Designing a minibinder against a bacterial glutaredoxin-like protein

The binder covers a largely hydrophobic patch on its target, a bacterial glutaredoxin-like protein, where a helical face meets neighboring loops. It is 64 residues long and rests its third and fourth helices on this surface.

Target sequence: MLKVYGSEMCPDCIECKCNLDRNNIEYDNIDITNSLKGLKEFLKLRDKDATFDDAKDNGYIGIPALVTDDGKLTLDWESFFTQQGIEVVHPGEAGAACGIDGKGC

Starting binder sequence: YYLLFKKSKAYKLFIRRAEKIMKKPGKSKLELTIEIMEAAEEIIYDIDEEEANIAVKEQVKLLN

Structure prediction before any mutation:
Amino acid sequence: MLKVYGSEMCPDCIECKCNLDRNNIEYDNIDITNSLKGLKEFLKLRDKDATFDDAKDNGYIGIPALVTDDGKLTLDWESFFTQQGIEVVHPGEAGAACGIDGKGC
Amino acid sequence: YYLLFKKSKAYKLFIRRAEKIMKKPGKSKLELTIEIMEAAEEIIYDIDEEEANIAVKEQVKLLN
């Protein structure tokens, strides 16, 4: 099952989950701001994987972080969809149920 | 349990650290929340996970 590390406070995470829901993709939502256990799990991942190096260098948290069933990690959540031929929607422009304020995390 | 937890040296150290974090300029609510949670993980998490989560939530509410 796809794992998604993120936070309800992160607009990109809200958009990412909206696109997952629209396409009926099952995922495990790991909210890193709702529990210390969730944060600790994310930080272990972030500490070990070079994928986070650019985010760390630019002062970003590194969410949403997607981990597929085969253990591949990406912070480029839009490419997760476009590589599968799925068109990404940005609901913040529409102001729908997913509501966001357009800030990156 | 929680009232005894709040009397501990670890809890008081966490609160002092959280107050300093909240005063940082130029940080988003998300960034400050993560820093407060990191402090809790470092200082009070190993004492009691559930009480640490409660303490974090109480401090994050002050970020309004």

At the start, binder Leu30, Thr33 and Ile34 lie against the target's loops, while binder Met37, Ala40, Tyr45, Asn53 and Val56 gather around target Leu36. All structures and outcomes here are computed predictions, plausible but unconfirmed by measurement. Each trial makes one swap in the baseline, the best design so far.

1. What does p.Lys29Phe do in the binder's third helix? It underperforms badly in silico. Lys29 only grazes target Met9, yet with phenylalanine the binder cannot be placed reliably. So slight a contact does not explain the loss.

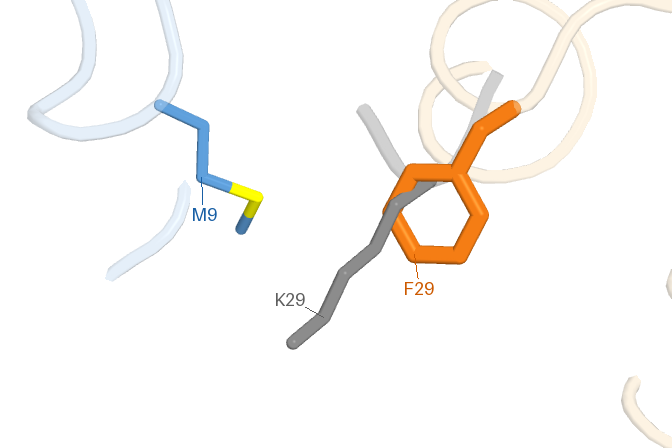
The swap p.Lys29Phe is overlaid on the baseline pose, with the old side chain gray, the new one orange and target Met9 blue. Dashes in these pictures mark polar contacts in a single prediction; the text counts only contacts that most of the models share.

2. How does the neighboring p.Leu30His fare? By the score, it is far inferior. Leu30 nestles against target Met9, Cys10, Ile61 and Cys105, whereas histidine leaves the binding pose uncertain. A polar ring probably suits this hydrophobic cluster poorly.

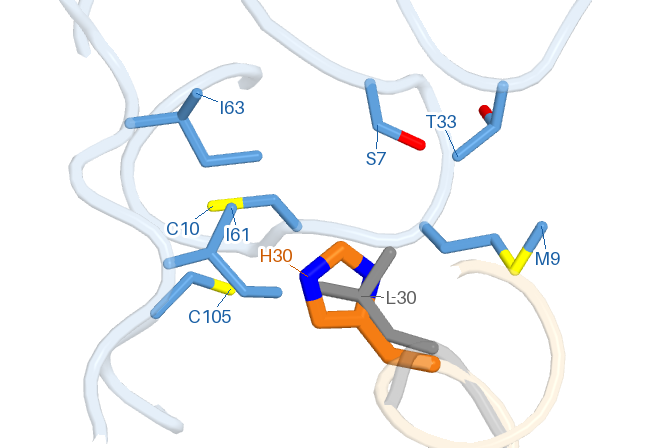
An overlay shows p.Leu30His near target Met9, Cys10, Ile61 and Cys105.

3. What follows from p.Glu41Trp, farther along that helix? The variant is about level with the baseline. Glu41 brushes target Leu36 and Lys40, and tryptophan makes fuller contact with both, to no clear benefit. The swap is not kept.

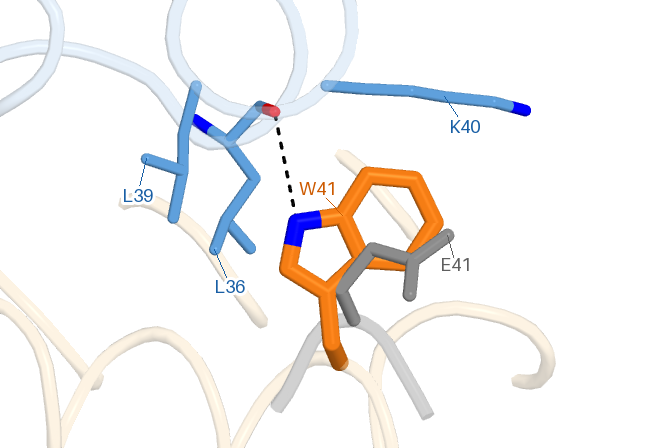
The swap p.Glu41Trp appears with target Leu36, Leu39 and Lys40.

4. How does p.Leu30Lys compare? It underperforms heavily in silico. No dependable pose replaces leucine's fit against the target's loops. Lysine has a long carbon chain, but its charged tip is probably costly to bury there.

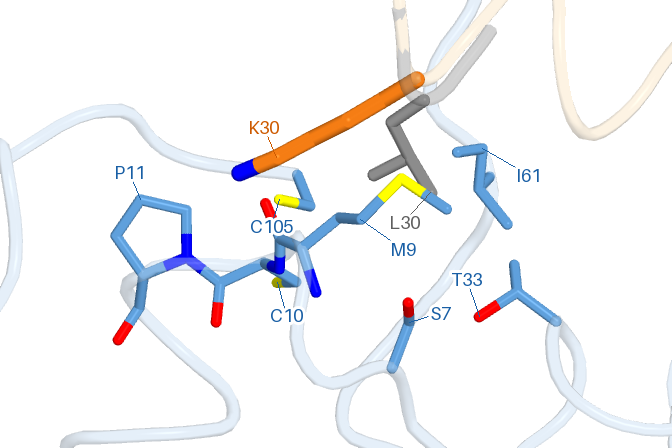
An overlay shows p.Leu30Lys among target Met9, Cys10, Ile61 and Cys105.

5. What happens with p.Lys57Ile, in the binder's fourth helix? The result is far inferior by the score. Lys57 hardly reaches target Asn34, yet the isoleucine variant has no reliable placement. The contacts leave the reason open.

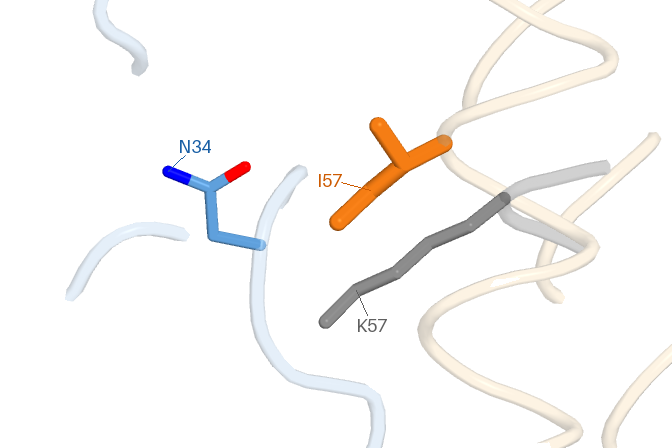
The swap p.Lys57Ile is drawn beside target Asn34.

6. Back in the third helix, what does p.Thr33Trp do? It underperforms by a wide margin in silico. Binder Thr33 sits against the target's Met9 and Thr33, and with tryptophan the pose becomes uncertain. The large ring may not fit the space.

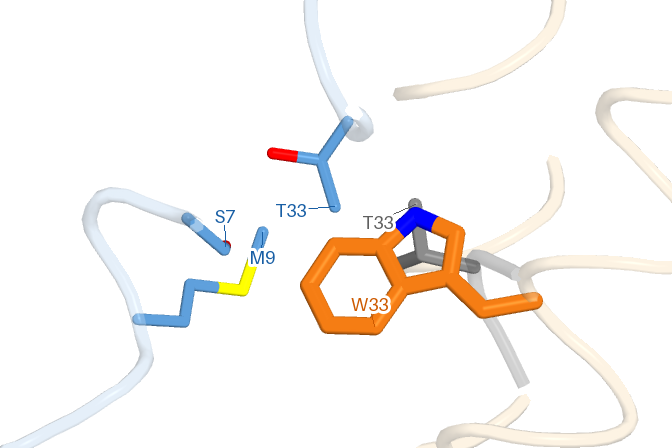
The binder swap p.Thr33Trp appears with target Ser7, Met9 and Thr33.

7. Where does p.Met37His stand? By the score, it is greatly inferior. Met37 spans target Thr33, Ser35, Leu36 and Leu39, where loop meets helix, while the histidine variant cannot be placed with confidence. A rigid, polar ring may be a poor substitute for a flexible, nonpolar chain.

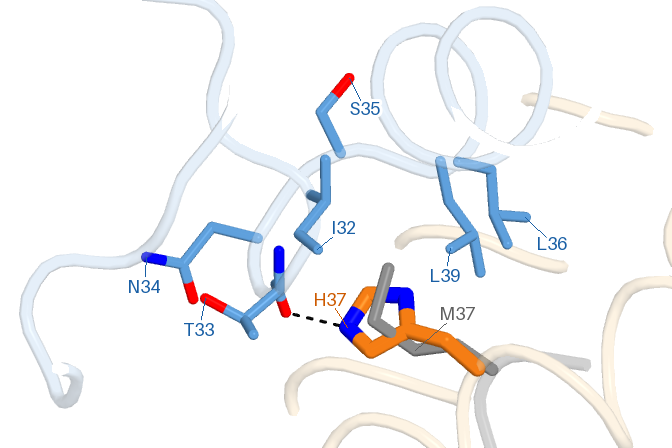
Target Thr33, Ser35, Leu36 and Leu39 are shown around p.Met37His.

8. What is the effect of p.Leu30Phe? The variant underperforms severely in silico. Leucine's contacts around target Met9 and Ile61 give way to an uncertain pose. Since phenylalanine is also hydrophobic, this site seems to select for size and shape as well.

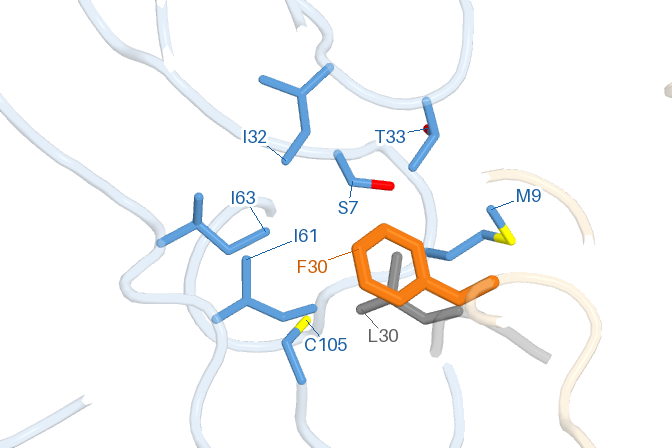
The swap p.Leu30Phe appears with target Met9, Ile61 and Cys105.

9. How does p.Glu41Pro fare? It is inferior by the score. Glutamate has little contact with target Leu36 and Lys40 to lose, but proline yields no trustworthy pose. Lacking a backbone amide hydrogen, it may disturb the binder's third helix.

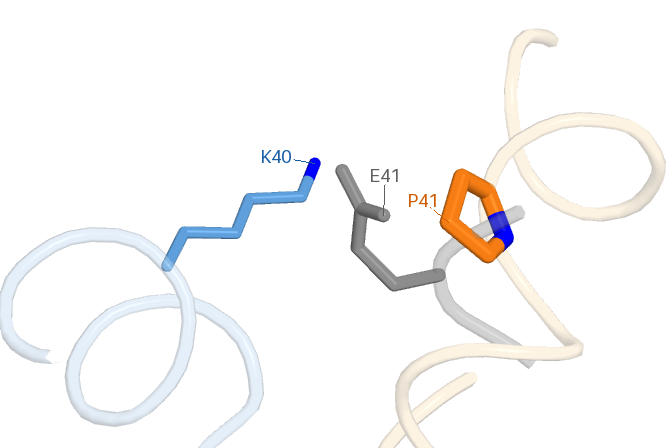
The swap p.Glu41Pro is drawn beside target Lys40.

10. What comes of the charge reversal p.Glu38Arg? Performance in silico is essentially unchanged, and Glu38 stays. Both side chains merely skim target Leu39 and Leu43, which may explain the tolerance. Nearby, binder Ile34 trades contact with target Ile32 for Ile61.

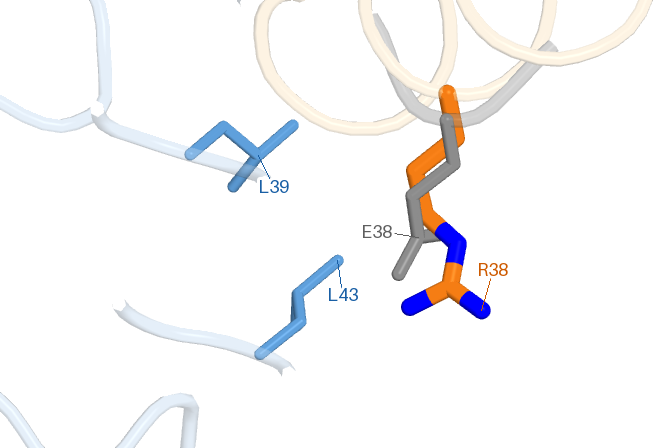
Target Leu39 and Leu43 are shown with p.Glu38Arg.

11. How does p.Tyr45Lys compare? It roughly ties with the baseline and is not kept. Lysine retains tyrosine's contact with target Leu36 but brings a like charge near target Lys40. Binder Glu49 gains a hydrogen bond to the backbone of target Lys37, binder Ile34 leaves target Ile32 and Thr33 for Ile61, and binder Asn53 loses its packing against Leu36. These shifts may offset one another.

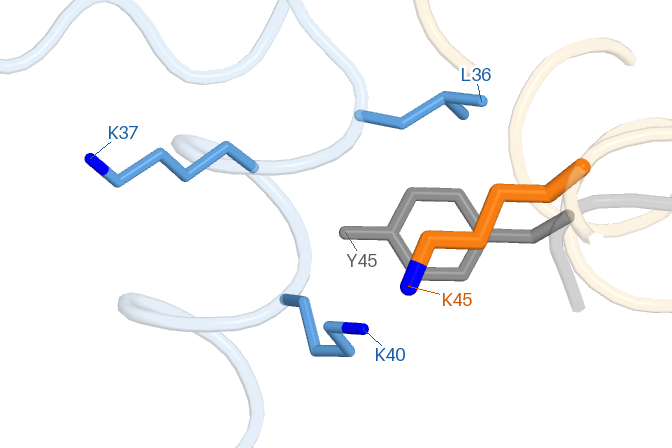
The swap p.Tyr45Lys appears with target Leu36, Lys37 and Lys40.

12. What does p.Met37Arg do? It underperforms drastically in silico. Methionine's seat beside target Leu36 and Leu39 gives way to an unreliable pose, probably because a bulky, charged group is hard to accommodate there.

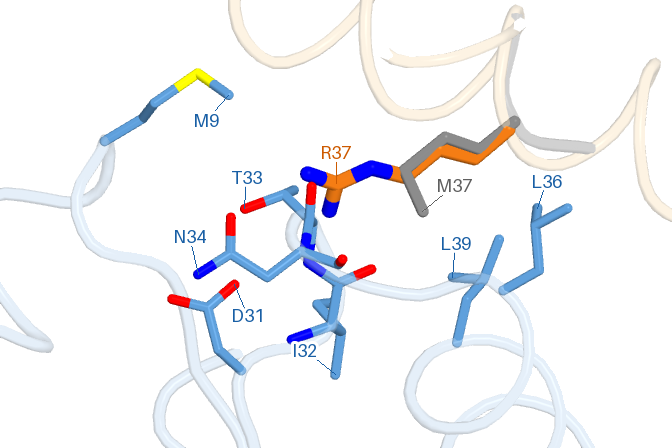
An overlay shows p.Met37Arg near target Ile32, Thr33, Leu36 and Leu39.

13. Where does p.Glu41Val stand? It outperforms the starting design in silico and becomes the baseline. Valine settles against target Leu36 and Lys40, which glutamate only brushes. Binder Glu38 and Asp46 gain salt bridges to target Arg46 and Lys40, respectively, and binder Tyr45 reaches target Lys37. Tryptophan touches the same two residues as valine without benefit, so valine's compactness may be what lets the surrounding helix sit well.

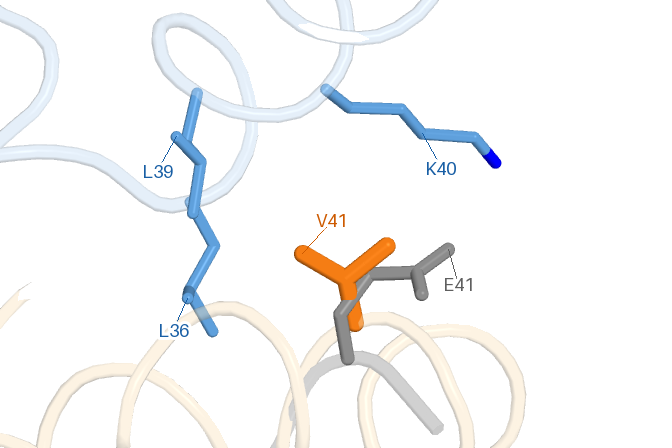
Target Leu36, Leu39 and Lys40 are shown around p.Glu41Val.

14. What follows from p.Ile34Phe? It is far superior by the score and is carried forward with Val41. Isoleucine touches target Ile32 and Thr33, whereas phenylalanine reaches Ile32, Leu39, Phe42, Leu43 and Ile61, apparently filling a hydrophobic hollow between helix and loops. Binder Lys29 also closes on target Met9, and binder Val41 on Leu39 and Leu43. The gain comes despite three losses: binder Met37's contact with target Leu39, binder Glu38's salt bridge, and binder Asn53's hydrogen bond to the target Leu36 backbone.

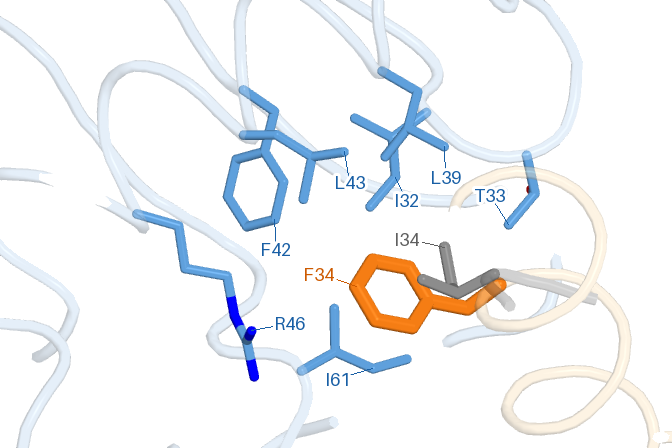
The swap p.Ile34Phe appears among target Ile32, Leu39, Phe42, Leu43 and Ile61.

15. What is the effect of p.Leu30Ser? It underperforms the new baseline greatly in silico. Leucine's contacts with target Met9, Cys10 and Ile61 disappear, and serine meets target Asp101 instead. Binder Lys29 and Thr33 also lose their loop contacts, although binder Met37 and Val41 pick up target Leu39 and Leu36, respectively. Serine is probably too small and polar to anchor this end of the helix.

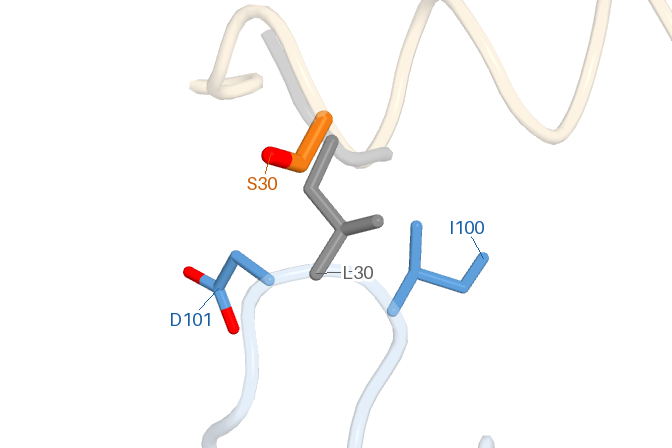
With the old binder laid onto the new pose, p.Leu30Ser appears near target Ile100 and Asp101.

16. How does p.Met37Leu fare? The two designs are about even by the score, so Met37 stays. Leucine keeps contact with target Thr33 and Leu36 while giving up Ile32 and Ser35. A nonpolar aliphatic chain seems sufficient here, even with less reach.

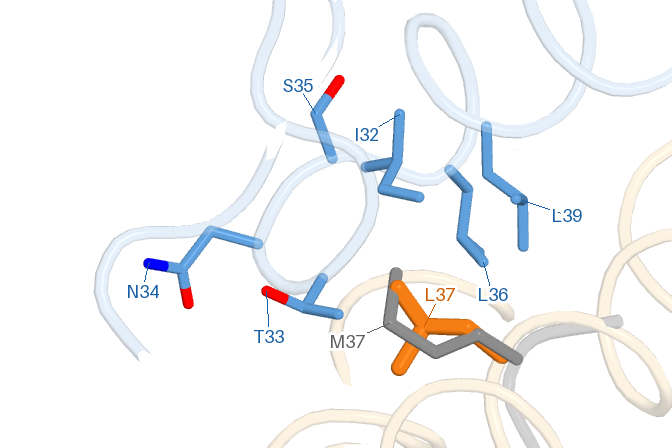
Target Ile32, Thr33, Ser35 and Leu36 are shown with p.Met37Leu.

17. What does p.Met37Arg do with binder Phe34 and Val41 in place? It is again far inferior by the score. Arginine hydrogen-bonds to the backbone of target Ile32 and Thr33 and lies against Thr33, Asn34 and Leu36, without methionine's packing against Ile32 and Ser35. Binder Thr33 loses target Met9, while binder Glu38 gains Leu43. The hydrogen bonds probably fail to repay the cost of drawing a charge out of water.

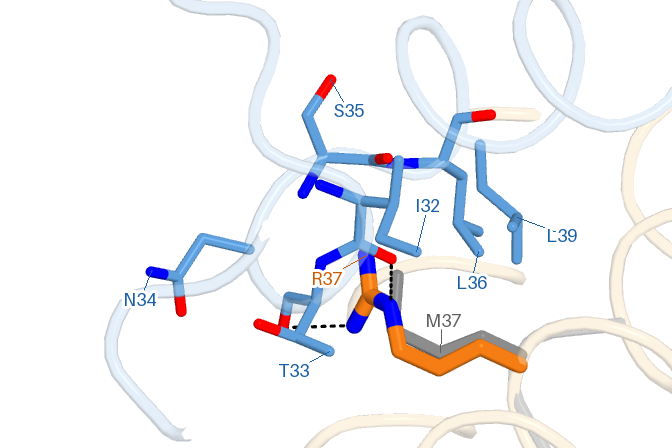
The swap p.Met37Arg appears with target Ile32, Thr33, Asn34 and Leu36.

18. What comes of the charge reversal p.Glu42Arg? It outperforms the baseline in silico and is kept. Glu42, on the third helix, has no lasting contact with the target, but arginine forms a salt bridge with target Asp47. Binder Phe34 also gains target Arg46, and binder Glu38 gains Leu43. Pairing opposite charges at the rim plausibly extends the interface.

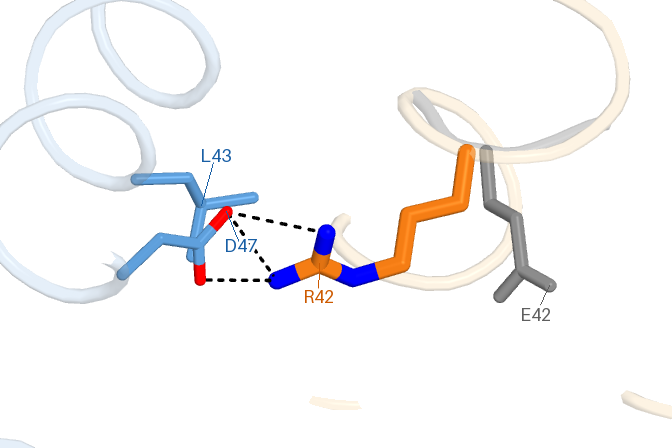
Target Leu43 and Asp47 are drawn beside p.Glu42Arg.

19. How does p.Tyr45Leu compare? It is on a par with the baseline in silico, and Tyr45 stays. Leucine holds target Leu36 and Lys40 but loses Lys37. Binder Glu49 then meets that lysine and forms a salt bridge with it, which may compensate.

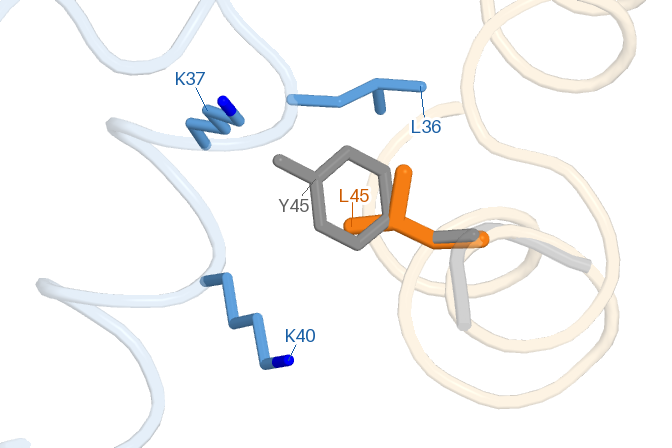
The swap p.Tyr45Leu appears with target Leu36, Lys37 and Lys40.

The best design overall combines p.Glu41Val, p.Ile34Phe and p.Glu42Arg. It far outperforms the start in silico, and its interface is predicted with confidence.

Final binder sequence: YYLLFKKSKAYKLFIRRAEKIMKKPGKSKLELTFEIMEAAVRIIYDIDEEEANIAVKEQVKLLN

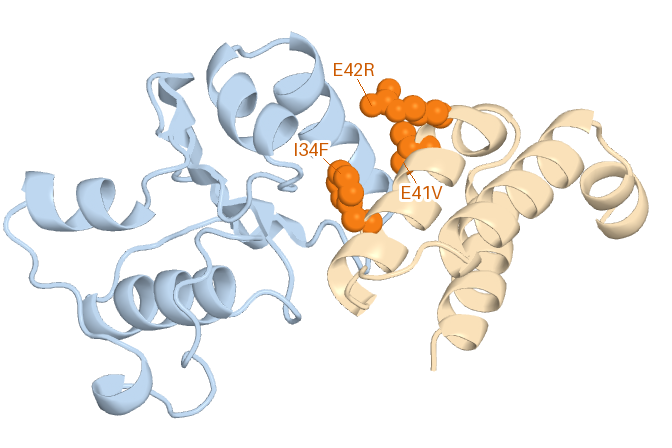
The final complex shows the target in pale blue and the binder in pale orange, with side chains that differ from the start as orange spheres.

For this target, the predictions favor a helix with a hydrophobic face built on binder positions 30, 34, 37 and 41. That means leucine at 30 against the target's Met9 and Cys10 loop, phenylalanine at 34 reaching toward target Phe42, methionine or leucine at 37 beside target Leu36, and compact valine at 41 against the target's helix. At the rim they favor complementary charges, with binder Arg42 facing target Asp47 and binder Asp46 facing target Lys40, though Asp46 is never varied. Binder positions 38 and 45 tolerate the alternatives tried.

The predictions argue against polar, charged or aromatic replacements for binder Leu30, histidine or arginine at 37, tryptophan at 33 and proline at 41. They also favor keeping binder Lys29 and Lys57 over the hydrophobic replacements tried, however slight their starting contacts look.